# Side-chain swaps in a nanobody against a maturation protease

The target is the nickel-type superoxide dismutase maturation protease from a Chloroflexota bacterium.

Target sequence: MPGRRWRFAAFPMRIHGSSMLPLLPEGALVLAVPVSARTVLRVGDVVAARRPDRPQVELIKRISEIRAPGTYYLLGDNPLESTDSRHFGVVTQEHMTARVRWRYWPFPPRALS

Starting nanobody, numbered sequentially rather than by an antibody scheme: QVKLQESGGGLVQPGGSLRLSCASSVPVSRFAAVGWYRQAPGKQRELVAGILAGDFIIYADSVKGRFTISRDDAKNTVFLQMNSLTTEDTAVYYCNAILDDETESGPYWGQGTQVTVSS

In silico complex, binder last:
């Protein structure tokens, strides 16, 4: 029988900022899975990524376009409040840290792509 | 296919206690999240308590100190112990779960159990 799998794929994150409104407001609680070099990412996926020009900054954005294999154009869902690929360009796979899969709060809990 | 079945609701006086159970058709250890929501008449469904990604436990502010969520892996069951109940706790209580699996989705919902707090 399966034992504990709590060091598994999924982990919780709390959302800060307004760049992903209306879906993910400030304080939203989500579940994410880590991204590796082998993870297949698709247009529409919500991701956590390190900002390439400021790698200490991690942000949550949506993949709007795949411009080359492993090369992603990221946009916030709330464009007026988002610093995203319009400002820092494409983000490569090595800077992707997680795929955000589910919103647990606020209601309703739902899959995010 | 995950199936969730709530039980333990009923009528109770203010100040009383109830324990809700959510029986799962799959091991509860497979959940990335599991917990309780409630819906009072005329209100939106709201989060009550959850166990996220292992042992990260959250509570709505309105129930902190009165409600305790727990799980029993051997019984494949999640519990909500509700103490010091008030009429504002009257609602249908729903169990909700999300599997920790790349290929399967949730959320999965139970059918709900009614809790009525009335003098």
């Amino acid at each position: 029988m399966p034992g504990r799998r709590w060091r598994f794929a999924a982990f919780p994150m709390r959302i800060h900022g307004s760049s992903m409104l209306p879906l993910l407001p400030e304080g939203a609680l989500v579940l994410a899975v880590p991204v590796s070099a082998r993870t297949v990412l698709r247009v529409g996926d919500v991701v956590a990524a390190r900002r390439p020009d400021r790698p200490q900054v991690e942000l949550i954005k949506r993949i709007s376009e795949i411009r080359a294999p492993g090369t992603y154009y990221l946009l916030g869902d709330n464009p007026l409040e988002s610093t995203d690929s319009r400002h820092f360009g494409v983000v490569t796979q090595e800077h992707m840290t997680a795929r955000v899969r589910w919103r647990y709060w606020p209601f309703p809990p739902r899959a995010l792509s | 296919q995950v199936k969730l079945q709530e039980s333990g609701g009923g009528l109770v006086q203010p100040g009383g206690s109830l324990r809700l159970s959510c029986a799962s058709s799959v091991p509860v250890s497979r959940f990335a999240a599991v917990g309780w929501y409630r819906q009072a008449p005329g209100k939106q469904r709201e989060l009550v308590a959850g166990i996220l990604a292992g042992d990260f436990i959250i509570y709505a502010d309105s129930v902190k100190g009165r409600f305790t969520i727990s799980r029993d892996d051997a019984k494949n069951t999640v519990f909500l112990q509700m103490n010091s109940l008030t009429t504002e706790d009257t609602a249908v209580y729903y169990c909700n779960a999300i599997l920790d699996d790349e290929t399967e989705s949730g959320p999965y919902w139970g059918q709900g159990t009614q809790v009525t707090v009335s003098s």

All structures and binding outcomes here come from computation, and none has been measured.

## 1. A53R, G54R and D100S

Together, A53R, G54R and D100S are predicted to be harmless but bring no gain, so the starting design remains the baseline. In the binder's CDR2 loop, Arg53 only grazes the target, as alanine does, and position 54 still finds no lasting partner. In CDR3, serine loosens the packing of Asp100 against target Phe8, suggesting that this contact is dispensable.

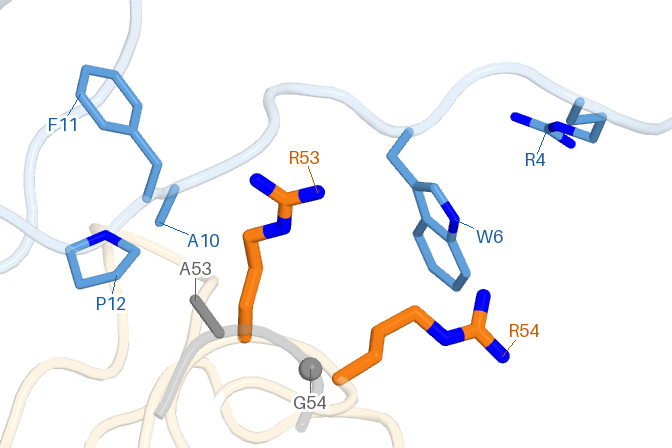
A53R and G54R, with old side chains in gray, new ones in orange, and target residues including Ala10, Phe11 and Pro12 in blue. Only one of the repeated predictions is pictured each time, with dashes for its possible hydrogen bonds; a bond that most other predictions lack is treated as absent in the text.

## 2. N96R

The predicted effect of N96R is strongly negative. Binder Asn96 lightly touches target Tyr104 and Pro109, and with arginine there the complex cannot be modelled reliably. A long, charged side chain may not fit beside these rings.

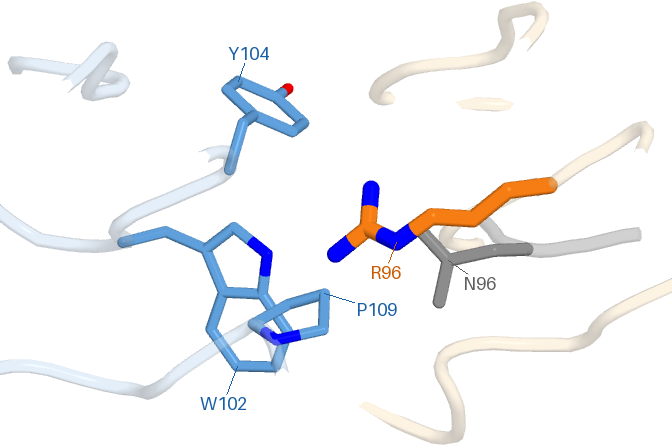
N96R near target Trp102, Tyr104 and Pro109.

## 3. I98A

The swap I98A is expected to reduce affinity. Binder Ile98 rests against target Trp102, whereas the alanine candidate has no dependable placement. A lone methyl group probably covers too little of the indole ring.

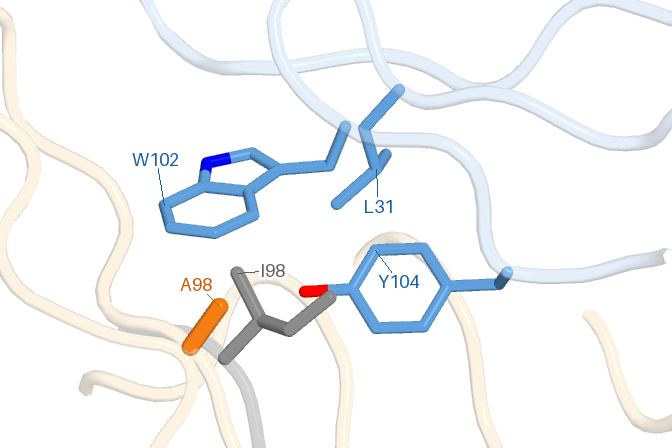
I98A beside target Leu31, Trp102 and Tyr104.

## 4. G54L and I98T

The candidate carrying G54L and I98T is inferior by the score, and its binding geometry is uncertain. In the baseline, Gly54 has no stable target contact, while Ile98 meets target Trp102. A smaller, polar threonine plausibly suits that ring less well, although the two swaps are not separated.

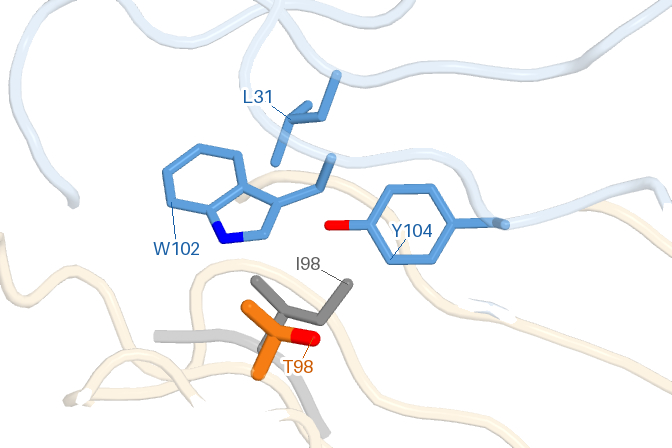
I98T with target Leu31, Trp102 and Tyr104.

## 5. A32T, A33G and F56M

Combining A32T, A33G and F56M is predicted to be harmful. Binder Ala32 skims target Ala10 and Leu31, Ala33 sits against target Tyr104, and Phe56 covers target Pro12. The swaps remove a methyl group and an aromatic ring that both provide packing, but without a trustworthy structure the loss cannot be traced to any one of the three.

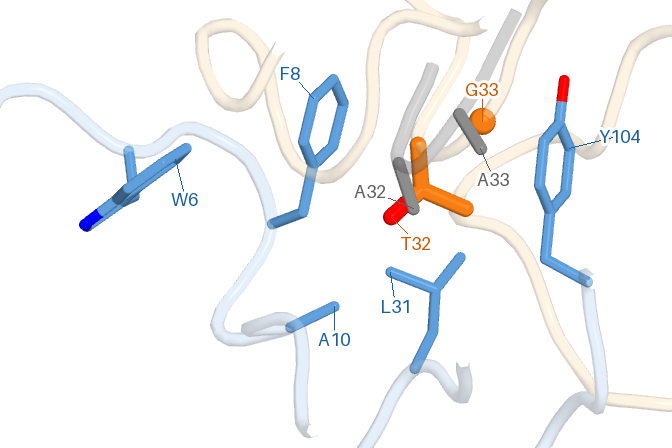
A32T and A33G near target Ala10, Leu31 and Tyr104.

## 6. E102Y and G106L

For E102Y with G106L, the predicted effect is negative. Binder Glu102 lies at the edge of contact with target Arg99 and Arg101, as Gly106 does with target Trp102. The new contacts are unresolved. Removing an acid near two arginines could be costly, as could replacing a flexible loop glycine.

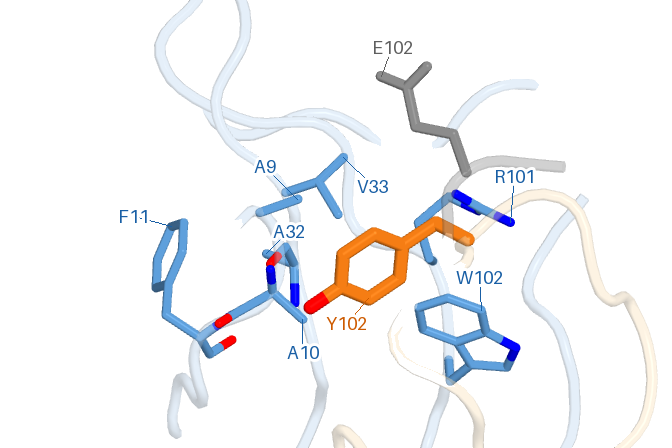
E102Y, overlaid on the baseline's pose, with target residues including Arg101 and Trp102.

## 7. V34G

The swap V34G is expected to enhance affinity greatly, and this candidate becomes the baseline. Binder position 34 only brushes target Tyr104 before and after, so the contact changes lie elsewhere. Binder Glu102 gains a salt bridge to target Arg101, and Ser105 both hydrogen-bonds to and lies against target Trp102. Packing is lost between binder Ile58 and target Tyr104, and between binder Asp100 and target Phe8.

Removing the valine side chain may provide room or backbone freedom that lets CDR3 settle against the target. A residue can thus shape an interface while hardly touching it.

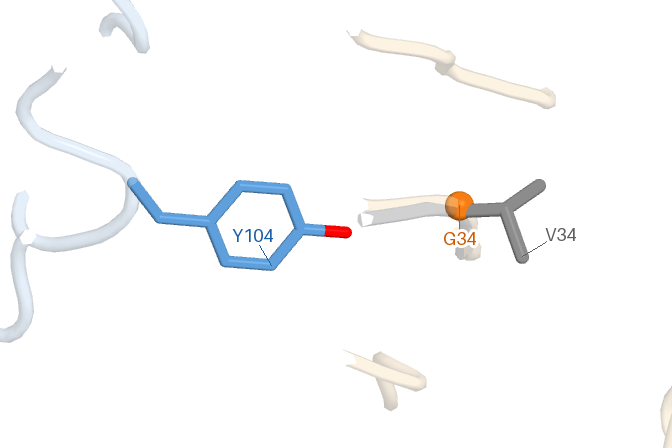
V34G next to target Tyr104.

## 8. A53P, T103R and P107A

With A53P, T103R and P107A, the candidate is superior by the score, and all three swaps enter the baseline. Where binder Ala53 makes glancing contact, the nonpolar proline ring nestles against target Ala10, Phe11, Pro12 and Leu31. Binder position 107 exchanges a faint touch on target Pro109 for packing against Trp102, while binder position 103 stays unengaged.

Binder Asp100 also gains a salt bridge to target Arg101, plus a hydrogen bond and packing with Trp102. These gains appear to outweigh the losses: binder Tyr37 gives up its hydrogen bond and packing with target Tyr104, and Ile58 leaves target Leu29. No single swap can be credited.

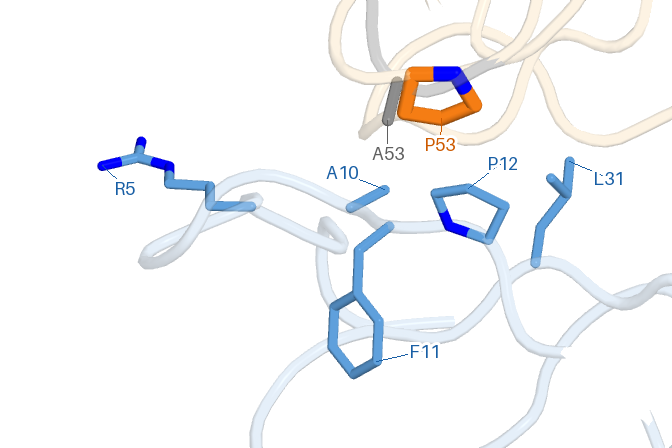
A53P among target Ala10, Phe11, Pro12 and Leu31.

## 9. L52F and G106I

The pair L52F and G106I is predicted to be very harmful and yields no credible placement. Binder Leu52 fits among target Pro12, Leu29, Leu31 and Tyr104, where a rigid phenyl ring may be too large. Alternatively, isoleucine may strain the binder's loop at Gly106, which just reaches target Trp102.

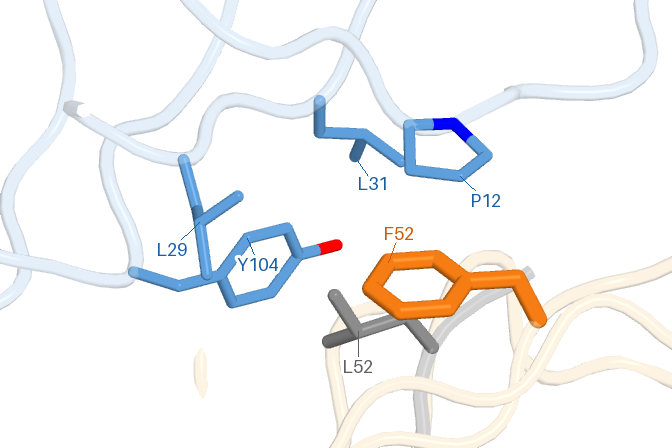
L52F amid target Pro12, Leu29, Leu31 and Tyr104.

## 10. G34Q, D100E and S105E

The candidate with G34Q, D100E and S105E is far inferior by the score. Marginal contacts give way to a backbone hydrogen bond between binder Gln34 and target Tyr104, and a salt bridge between binder Glu105 and target Arg101. Binder Tyr37 recovers its hydrogen bond, and Ile98 adds packing with target Leu31. Binder Glu100 keeps the polar links to target Arg101 and Trp102 and now lies against the arginine, but loses aspartate's backbone hydrogen bond to Trp6 and its packing with both tryptophans.

These mixed changes do not explain so large a fall. Refilling the space at binder position 34 may contribute.

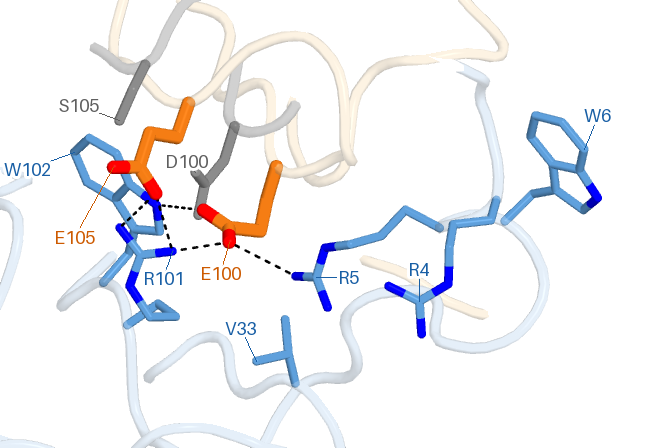
D100E and S105E near target Trp6, Arg101 and Trp102.

## 11. I98F and G106D

Introducing I98F and G106D is expected to reduce affinity sharply. Baseline Ile98 now lies against both Trp102 and Tyr104 of the target, and Gly106 grazes the same tryptophan. The candidate cannot be placed with confidence, so crowding by phenylalanine and an ill-placed charge from aspartate both remain possible causes.

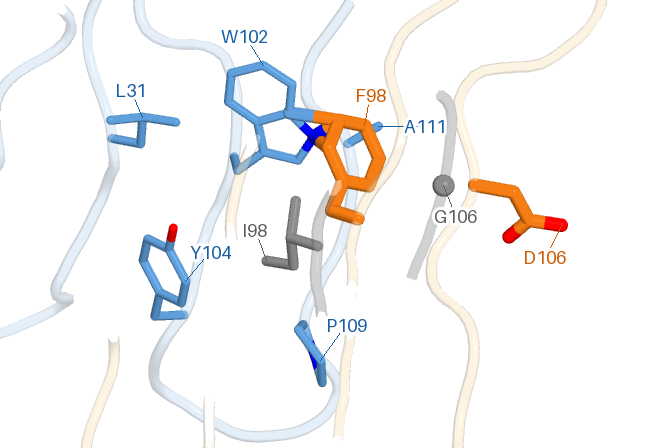
I98F and G106D with target Leu31, Trp102, Tyr104, Pro109 and Ala111.

## 12. A32L and G54L

The pair A32L and G54L is predicted to be helpful, and both swaps join the baseline. Binder Ala32 scarcely reaches target Leu31, whereas leucine presses against both Leu31 and Trp102. Binder Leu54 meets target Phe11 from a position that previously had no steady partner.

Both leucines seem to extend the nonpolar interface, though their shares are unknown. The presence of G54L here is consistent with I98T causing the loss in candidate 4, but the baselines differ.

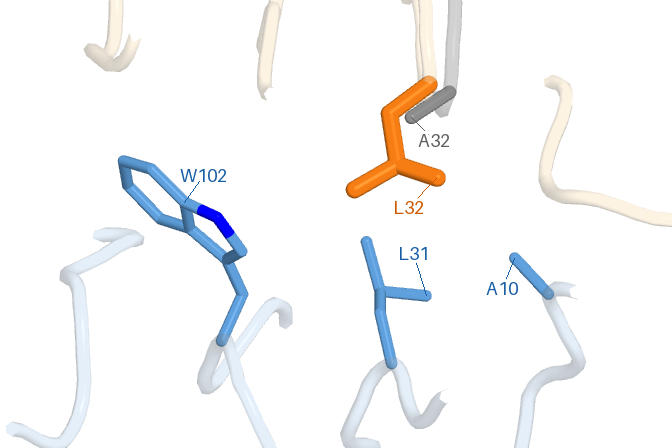
A32L beside target Ala10, Leu31 and Trp102.

## 13. G34V, I98L and D101T

The predicted effect of G34V, I98L and D101T is strongly negative. Binder Val34 touches target Tyr104 as lightly as glycine does, and Leu98 keeps both aromatic partners of isoleucine. Binder Thr101 loses aspartate's contact with target Arg4, and Pro53 slips off target Phe11. Undoing the favorable V34G swap is a likely contributor, although it is not isolated here.

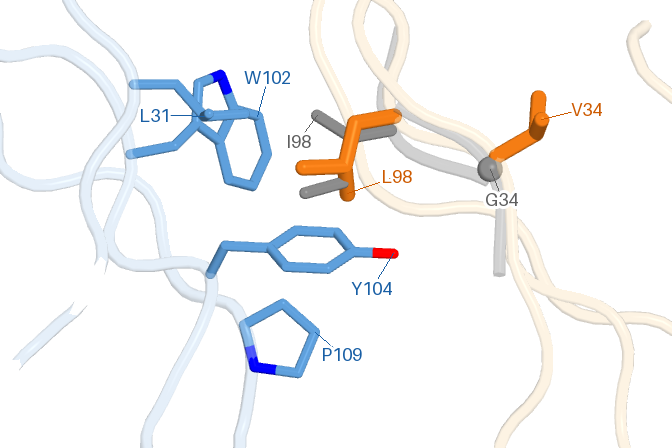
I98L and G34V near target Leu31, Trp102, Tyr104 and Pro109.

## 14. R30K and A33D

Together, R30K and A33D are predicted to be severely harmful, leaving the complex poorly defined. Binder Arg30 has no lasting target contact, and lysine preserves its charge. Suspicion therefore falls on binder Asp33, which puts a carboxylate where a methyl group meets target Tyr104 and may have to shed water without compensation.

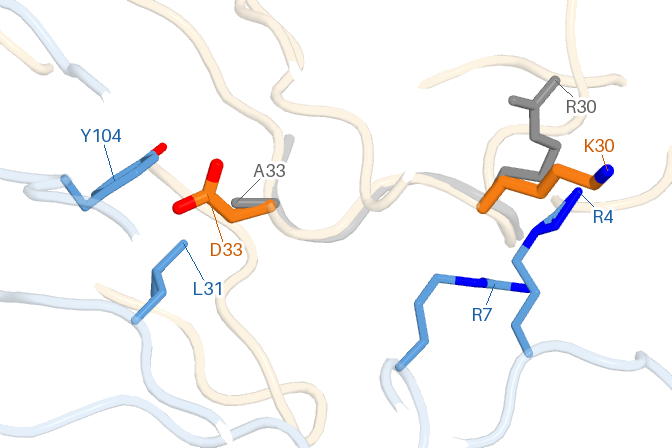
A33D and R30K, overlaid on the baseline's pose, with target Arg4, Arg7, Leu31 and Tyr104.

## 15. I98F

On its own, I98F is far inferior by the score. Binder Phe98 retains target Trp102 but trades Tyr104 for Arg101 and Ala111, and the nanobody shifts. Binder Leu52 leaves target Leu29, and Pro53 leaves target Phe11 and Leu31. New contacts, from binder Tyr37 and Ile58 to target Tyr104 and from Leu52 to target Phe11, evidently do not compensate. The larger ring appears to fit only by displacing the binder, which may also help explain candidate 11.

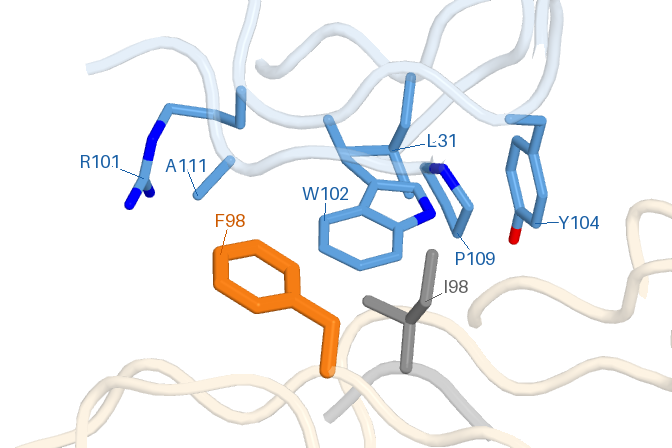
I98F among target Arg101, Trp102, Tyr104 and Ala111.

## 16. L32I, A33S and D101F

The set L32I, A33S and D101F is expected to reduce affinity greatly, and the baseline stands. Before the swaps, binder Leu32 contacts target Leu31 and Trp102, Ala33 contacts target Tyr104, and Asp101 contacts target Arg4. No reliable arrangement emerges afterward. Altered branching, a hydroxyl at a nonpolar contact and the loss of an acid beside arginine could each play a part.

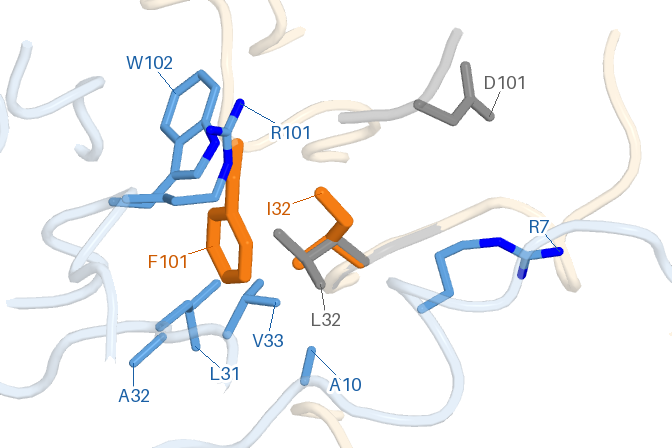
D101F and L32I, overlaid on the baseline's pose, with target residues including Arg7, Leu31, Arg101 and Trp102.

## What the target wants from a binder

The best design is candidate 12, which carries A32L, V34G, A53P, G54L, T103R and P107A. It is far superior to the start by the score, and its interface is predicted with confidence.

Final sequence: QVKLQESGGGLVQPGGSLRLSCASSVPVSRFLAGGWYRQAPGKQRELVAGILPLDFIIYADSVKGRFTISRDDAKNTVFLQMNSLTTEDTAVYYCNAILDDERESGAYWGQGTQVTVSS

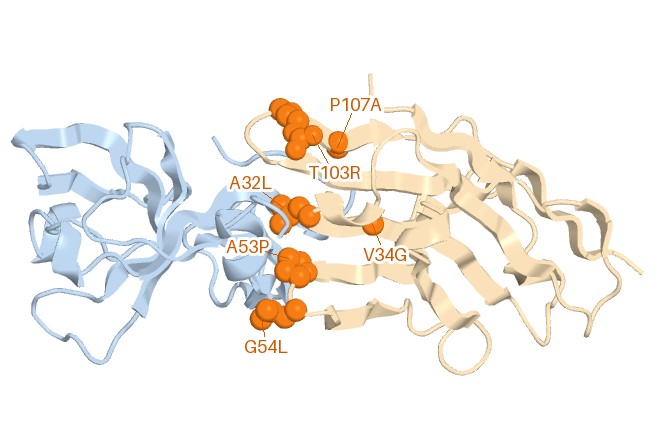
The final complex, with the target in pale blue, the binder in pale orange and side chains that differ from the start as orange spheres.

The predictions favor closely fitted aliphatic side chains around target Leu31, Trp102 and Tyr104, supplied by binder Leu32, Ala33, Leu52 and Ile98. Size matters most clearly at binder position 98, where alanine and phenylalanine each lose as single swaps. Glycine at binder position 34 gives the only gain isolated to one swap, apparently by an indirect route.

Around this core, the favored design covers target Ala10, Phe11 and Pro12 with nonpolar Pro53, Leu54 and Phe56. Its framework residues Tyr37, Arg45, Leu47 and Trp109, never varied, lie against target Tyr104, Trp105, Phe107 and Pro109. Its acids sit beside arginines: Asp100 forms a salt bridge with target Arg101 and a hydrogen bond with Trp102, while Asp101 rests against target Arg4.

The predictions argue against shrinking binder Ile98, making it aromatic or restoring a side chain at position 34. On the weaker evidence of combined swaps, they also discourage replacing binder Ala33 or Gly106, enlarging Leu52 and removing the acid at position 101. Overall, they favor preserving the fit against the target's aromatic rings over adding hydrogen bonds or salt bridges.